Researcher: A leucine on a strand of the target lies against the binder's first helix, at the heart of this site. The target is small ribosomal subunit protein uS5 from the Patescibacteria group: MGRREKPEYEQKLLNLARVTRVVKGGRRFRFRATLVIGNRKGKVGVGVAKGSDVSDAIQKAFNDAKKNLVTIQLAGSTISHDIAAKLGSARVILKPASEGRGIIAGGAVRSVVHLLGVKDIVSKSLGASNPLNVARVTVKALLKLKAPRKKLTNDQQPTTNDQSKEEVKV

The starting design is an 86-residue minibinder: MSPEERKEMAKLREWTYDIMSEAIELWNYIILNDPNAEKNQGYIELAARFDELAEILRKMDEMSPEEVRRKLEEIKRKVDEIAARQ

Predicted starting complex, target first:
Amino acid sequence: MGRREKPEYEQKLLNLARVTRVVKGGRRFRFRATLVIGNRKGKVGVGVAKGSDVSDAIQKAFNDAKKNLVTIQLAGSTISHDIAAKLGSARVILKPASEGRGIIAGGAVRSVVHLLGVKDIVSKSLGASNPLNVARVTVKALLKLKAPRKKLTNDQQPTTNDQSKEEVKV
Amino acid sequence: MSPEERKEMAKLREWTYDIMSEAIELWNYIILNDPNAEKNQGYIELAARFDELAEILRKMDEMSPEEVRRKLEEIKRKVDEIAARQ
């Protein structure tokens, strides 16, 4: 059957490094891949893994990111309020932005919020520039978000004091 | 390296990671849709592109921005050709 399926998660490679492994007979090389995955609908995860070759490292990092997936409640195209976090020497500040402002973020922060599904946000990354730690601290900050207020039509109904007056009026 | 060349090289490094990410998405698409993905010609060709992109990342500081751009354009074209066959 020729049915075509799209992968559930998009991904962005943040870093790829060759790492040395010391074994009998000398040095062998492995690869370490760092990536972020997301569905642009509130799910995002950061993964890192080592592999014997590039594709192996990438597959393992993707699986690691899936295990680390989190769900973040968004406020439309942005986040609901200011958040900040620290992880080691990495620090991040994220602030809501009005529709149309776009993503004002660089590097790993941009990749995380983009794959999360944010379209408007302002950020500042401070301290270390290690992509893994920057991505992780961004997720840590995002986990501090409070859920947007649910639509509660009954709670928005005026109480009997003003509701009867306004509904009956006119 | 001049400040302008350093700025251009930074953009090329970002583009290298972007091409890698496109290739990874195509790789995962093939795995999802081909029960014999390891024998799929596109899958095999993408492995070579991963190796080429990794080598560029490792050697960029020894290359000119023009040389890096030329190699990235060639690799991008190859990845797009694989995508078109899927």

Modeller: That leucine is target Leu13, and the site also takes in a neighbouring helix and an N-terminal loop. All structures and outcomes here come from computation, not from an assay.

Researcher: Each round builds on the best design so far, the baseline. How does E14Y with S21W rank against the start?

Modeller: The start is predicted to bind far more strongly. Binder Glu14 only grazes target Lys12, while Ser21 rests against Lys12 and hydrogen-bonds to the Leu13 backbone. The variant has no reliable placement, and this round cannot separate the two mutations.

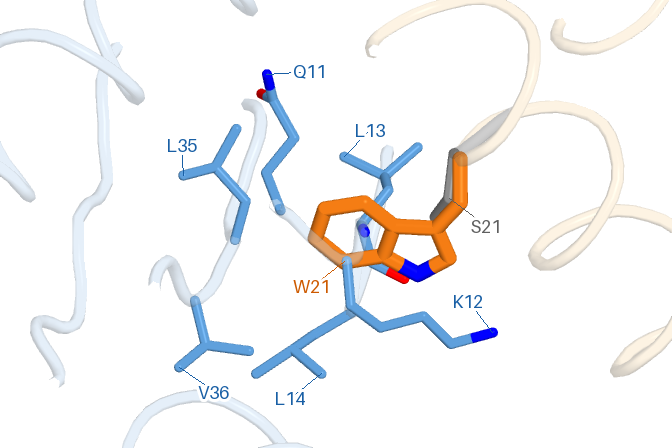
S21W overlaid on the earlier pose near target Lys12 and Leu13, with the old side chain gray, the new one orange and target residues blue. Dashes in these pictures mark polar contacts in a single prediction; the description keeps to bonds found in a majority of the models.

Researcher: Does I31S with F50W give better affinity?

Modeller: No, predicted affinity is far poorer. Binder Ile31 brushes target Gln59, and Phe50, on the second helix, lies against target Val54 and Ser55. No dependable pose emerges. Tryptophan may be too bulky there, but I31S could also be responsible.

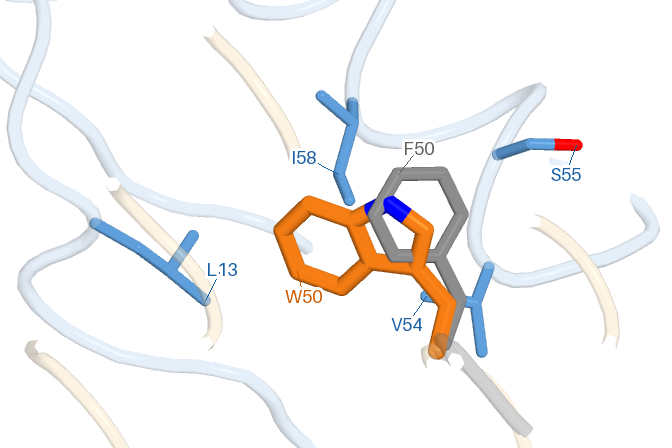
F50W overlaid on the earlier pose beside target Val54, Ser55 and Ile58.

Researcher: How would binding shift with S21Q alone?

Modeller: It is expected to weaken sharply, with no convincing bound arrangement. Serine's hydrogen bond to the target Leu13 backbone suggests a close approach between helix and strand, probably too close for glutamine.

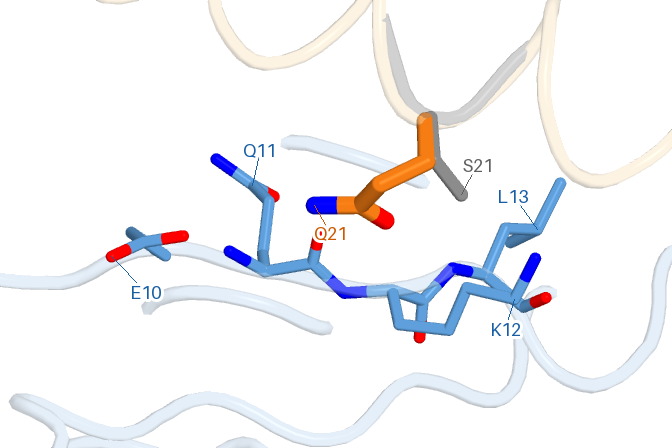
S21Q overlaid on the earlier pose near target Gln11, Lys12 and Leu13.

Researcher: Does S21E bring about stronger binding?

Modeller: No, modelled binding weakens greatly, and the pose is uncertain. Glutamate could in principle pair with target Lys12, but the fit of a short side chain against the strand seems to matter more than charge.

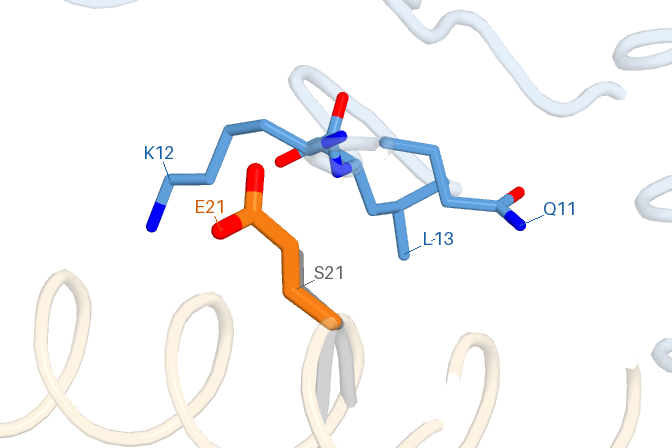
S21E overlaid on the earlier pose beside target Gln11, Lys12 and Leu13.

Researcher: Does E25R with R58D weaken or strengthen the grip?

Modeller: It strengthens the predicted grip, and both mutations enter the baseline. Binder Glu25 sits near target Glu10, and binder Arg58 lies against target Arg18, each a pairing of like charges. The new Arg25 lightly touches target Gln11, and Asp58 just reaches Arg18. Relief of repulsion is the likely reason, though neither mutation can be credited alone.

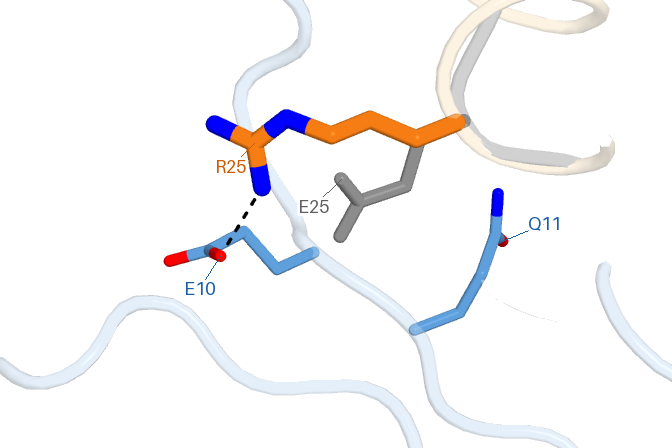
E25R with target Glu10 and Gln11.

Researcher: Is M20I with F50Y a gain in affinity?

Modeller: No, computed affinity falls steeply. In the baseline, binder Met20 touches target Leu13 and Phe50 meets the target helix, whereas the variant cannot be placed reliably. Isoleucine branches near the backbone and tyrosine adds a hydroxyl, so either could disturb the fit.

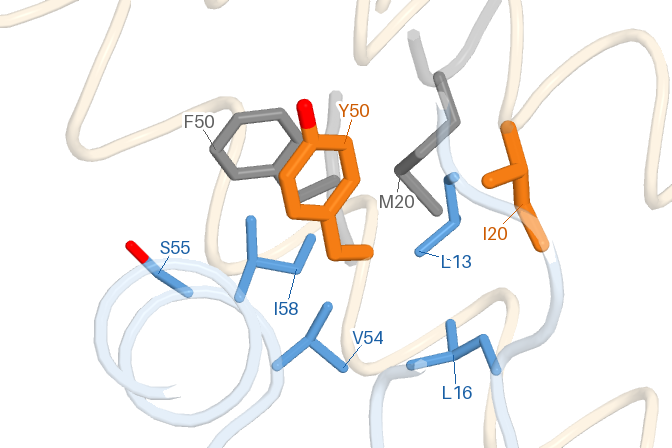
F50Y and M20I with target Leu13, Leu16, Val54, Ser55 and Ile58.

Researcher: Which binds more strongly, Y29W or the baseline?

Modeller: Neither, as they look equivalent in the prediction, so Tyr29 stays. This first-helix tyrosine skims Glu5 and Pro7 in the target loop. Tryptophan lies against Arg4 and Pro7 and hydrogen-bonds to the Glu5 backbone, yet the added contacts bring no evident advantage.

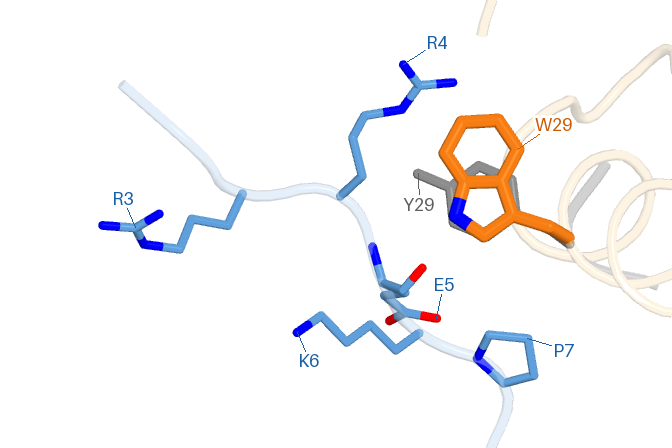
Y29W beside the target loop from Arg3 to Pro7.

Researcher: Does Y17R improve on the baseline's affinity?

Modeller: No, predicted affinity is much poorer. Binder Tyr17, on the first helix, lies along the target strand from Leu13 to Leu16, hydrogen-bonding to Asn15 and the Leu16 backbone. Arginine yields no trustworthy pose. It can donate hydrogen bonds, but presumably cannot replace the ring's broad packing surface.

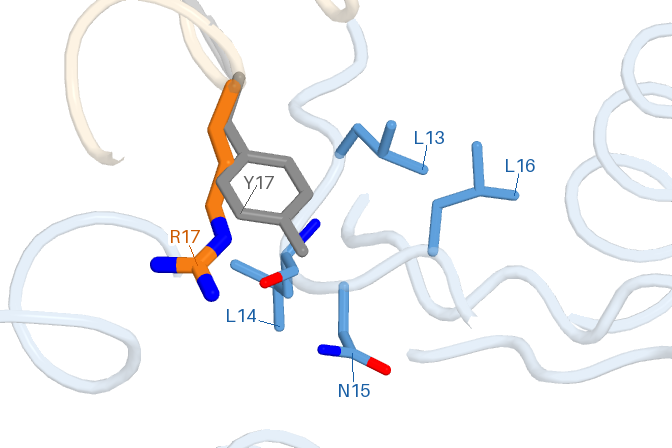
Y17R overlaid on the earlier pose along target Leu13 to Leu16.

Researcher: What would L32N do to binding?

Modeller: It would likely weaken it greatly, by the prediction. Binder Leu32, on the first helix, nestles against target Glu5, Lys6 and Pro7, while asparagine holds no lasting contact. Neighbouring Asn33 also loses its hydrogen bond to the Glu5 backbone, so leucine may steady the loop. A new contact between binder Phe50 and target Ile58 does not compensate.

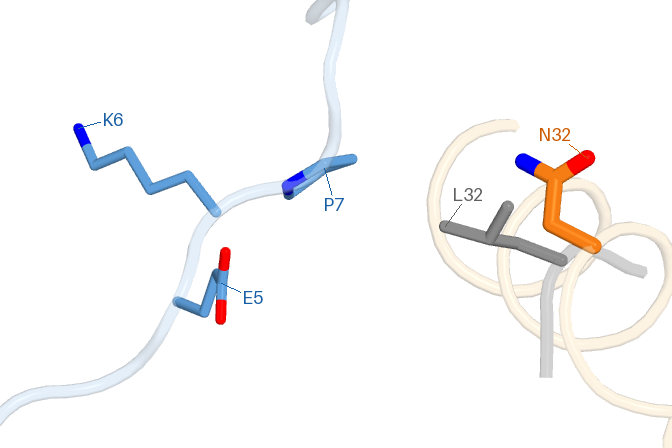
L32N with target Glu5, Lys6 and Pro7.

Researcher: Does stronger binding result from I24N?

Modeller: No, computed binding is far weaker, with no settled pose. Binder Ile24 fits among target Gln11, Leu13 and Ile58, bridging strand and helix, and its backbone hydrogen-bonds to Gln11. A polar amide probably suits that largely greasy spot poorly.

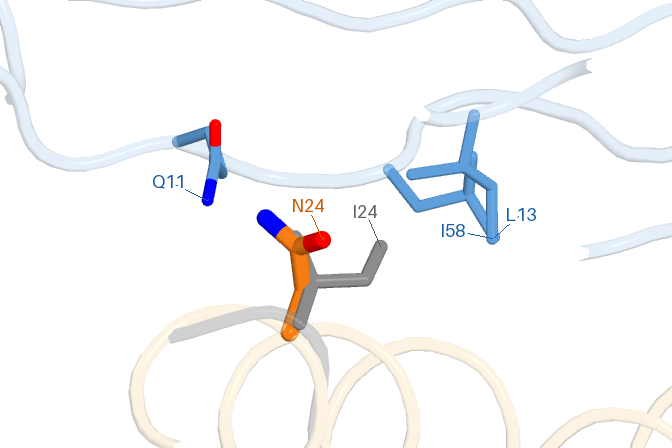
I24N overlaid on the earlier pose among target Gln11, Leu13 and Ile58.

Researcher: Does F50N tighten or loosen the hold?

Modeller: It loosens the predicted hold severely. Phenylalanine presses against target Val54 and Ser55, whereas asparagine scarcely reaches Val54 and Ile58. Binder Met20 gains contact with target Leu16, but that apparently cannot make up for losing a large nonpolar ring.

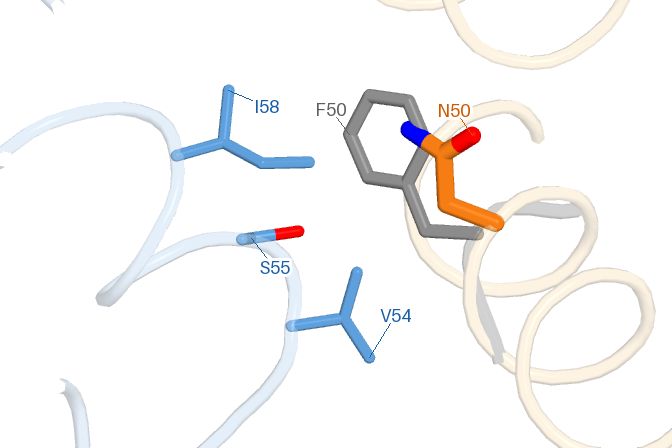
F50N with target Val54, Ser55 and Ile58.

Researcher: Is Y29R a gain-of-affinity mutation?

Modeller: No, it reduces modelled affinity. Tyrosine's light touch on target Glu5 and Pro7 gives way to no stable contact, and binder Asn33 loses its bond to the Glu5 backbone. Since tryptophan is tolerated, an aromatic ring here may help support the loop.

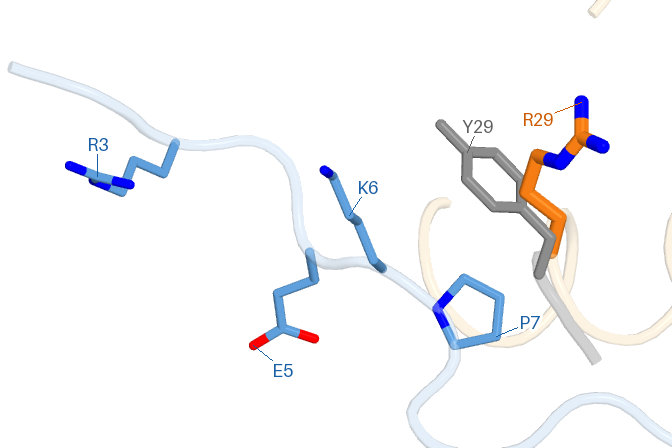
Y29R with target Arg3, Glu5, Lys6 and Pro7.

Researcher: How does L32A with D51A rank against the baseline?

Modeller: The baseline is predicted to bind more strongly. Binder Ala32 only skims target Arg3, Arg4 and Glu5 in place of leucine's packing, and the Asn33 hydrogen bond goes again. On the second helix, Ala51 gives up aspartate's faint contact with target Val54. The result echoes L32N, although D51A may contribute.

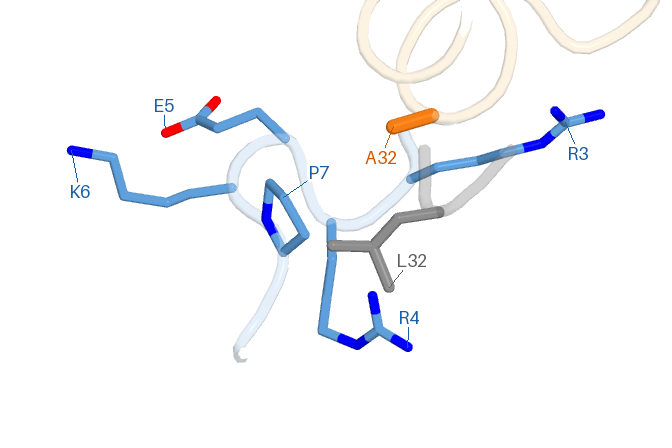
L32A beside the target loop from Arg3 to Pro7.

Researcher: Does L32K with Q86F give better affinity?

Modeller: No, expected affinity is far poorer. Binder Lys32 keeps just a glancing contact with target Glu5, and Asn33 loses its bond to that residue's backbone. The binder's terminal position 86 has no persistent contact before or after. That points toward L32K, without isolating it.

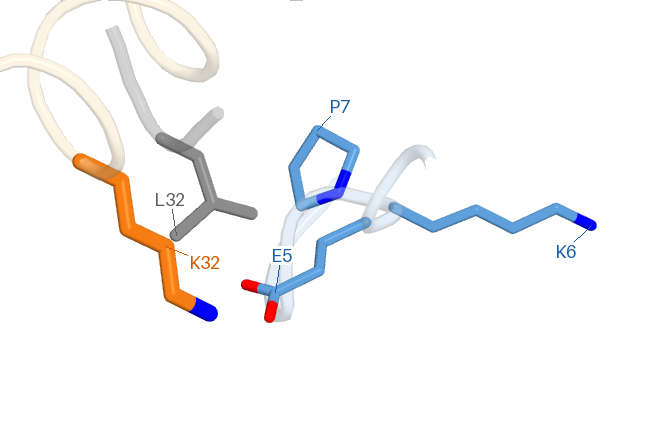
L32K with target Glu5, Lys6 and Pro7.

Researcher: How would binding shift if the binder took on N28R?

Modeller: It is predicted to strengthen greatly, and N28R joins the baseline. Asn28, on the binder's first helix, hydrogen-bonds to target Gln11. Arginine instead reaches the target helix, hydrogen-bonding to Gln59 and lying against Phe62. Its length and flat, charged tip plausibly suit both partners. Binder Tyr29 also gains a hydrogen bond to target Arg4, and Phe50 gains packing against target Ile58.

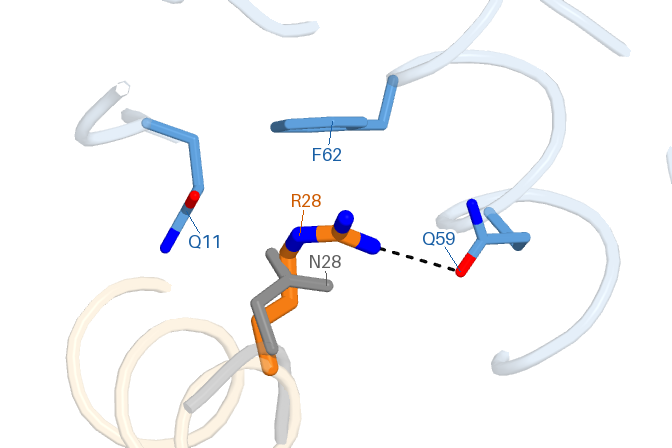
N28R with target Gln11, Gln59 and Phe62.

Researcher: Does M20G bring about stronger binding?

Modeller: Yes, modelled binding is stronger, and M20G is carried forward. Methionine rests on target Leu13, which glycine hardly touches. However, binder Trp27 now meets target Ile58, and binder Ala54 meets target Leu16 and Phe31, while the salt bridge from binder Asp18 to target Lys12 is lost. Glycine usually costs helix stability, but removing the side chain may let the surrounding surfaces settle closer.

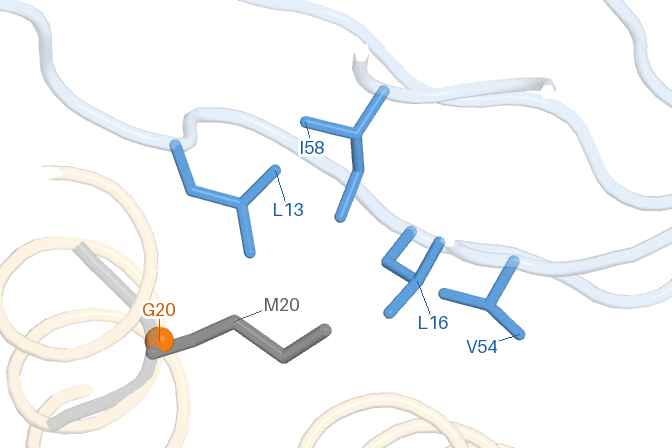
M20G with target Leu13, Leu16, Val54 and Ile58.

Researcher: On this baseline, does S21W alone weaken or strengthen the grip?

Modeller: It weakens the predicted grip drastically. Tryptophan contacts target Lys12 and His114 but gives up serine's bond to the Leu13 backbone. Binder Tyr17 loses its hydrogen bond to target Asn15 and its packing against Leu16, and binder Asp58 loses its packing against target Arg18. As with glutamine and glutamate, extra bulk probably spoils the close approach to the strand.

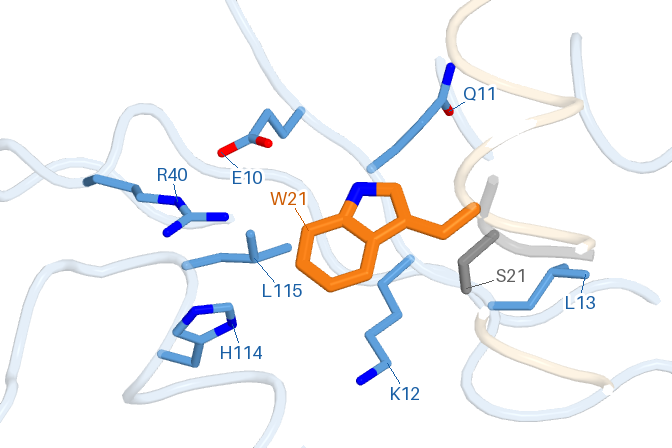
S21W with target Lys12, Leu13 and His114.

Researcher: Which design ranks best overall?

Modeller: The one carrying M20G, E25R, N28R and R58D, which has a confidently modelled interface and is predicted to bind far better than the start: MSPEERKEMAKLREWTYDIGSEAIRLWRYIILNDPNAEKNQGYIELAARFDELAEILDKMDEMSPEEVRRKLEEIKRKVDEIAARQ

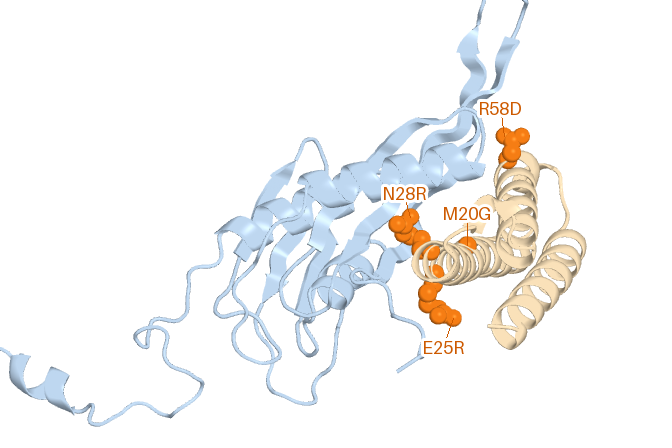
The whole final complex, with the target pale blue, the binder pale orange and side chains that differ from the start as orange spheres.

Researcher: What does this target want from a binder?

Modeller: Along the target strand, the predictions favor binder Tyr17 for packing and hydrogen bonds, a small Ser21 for bonding to the Leu13 backbone, and a nonpolar Ile24 between Leu13 and Ile58. Against the target helix they favor binder Phe50 and a long Arg28, with Trp27 packing alongside. Glycine is preferred to methionine at binder position 20, apparently to make room. At the target loop, they favor binder Leu32 and an aromatic residue at 29, with Asn33 bonding to the Glu5 backbone.

They argue against larger side chains at binder position 21, polar replacements at 24, 32 or 50, and arginine at 17 or 29. They also favor removing like charges opposite target Glu10 and Arg18, a change assessed only as a pair. In the final model, binder Asp58 forms a salt bridge with that arginine.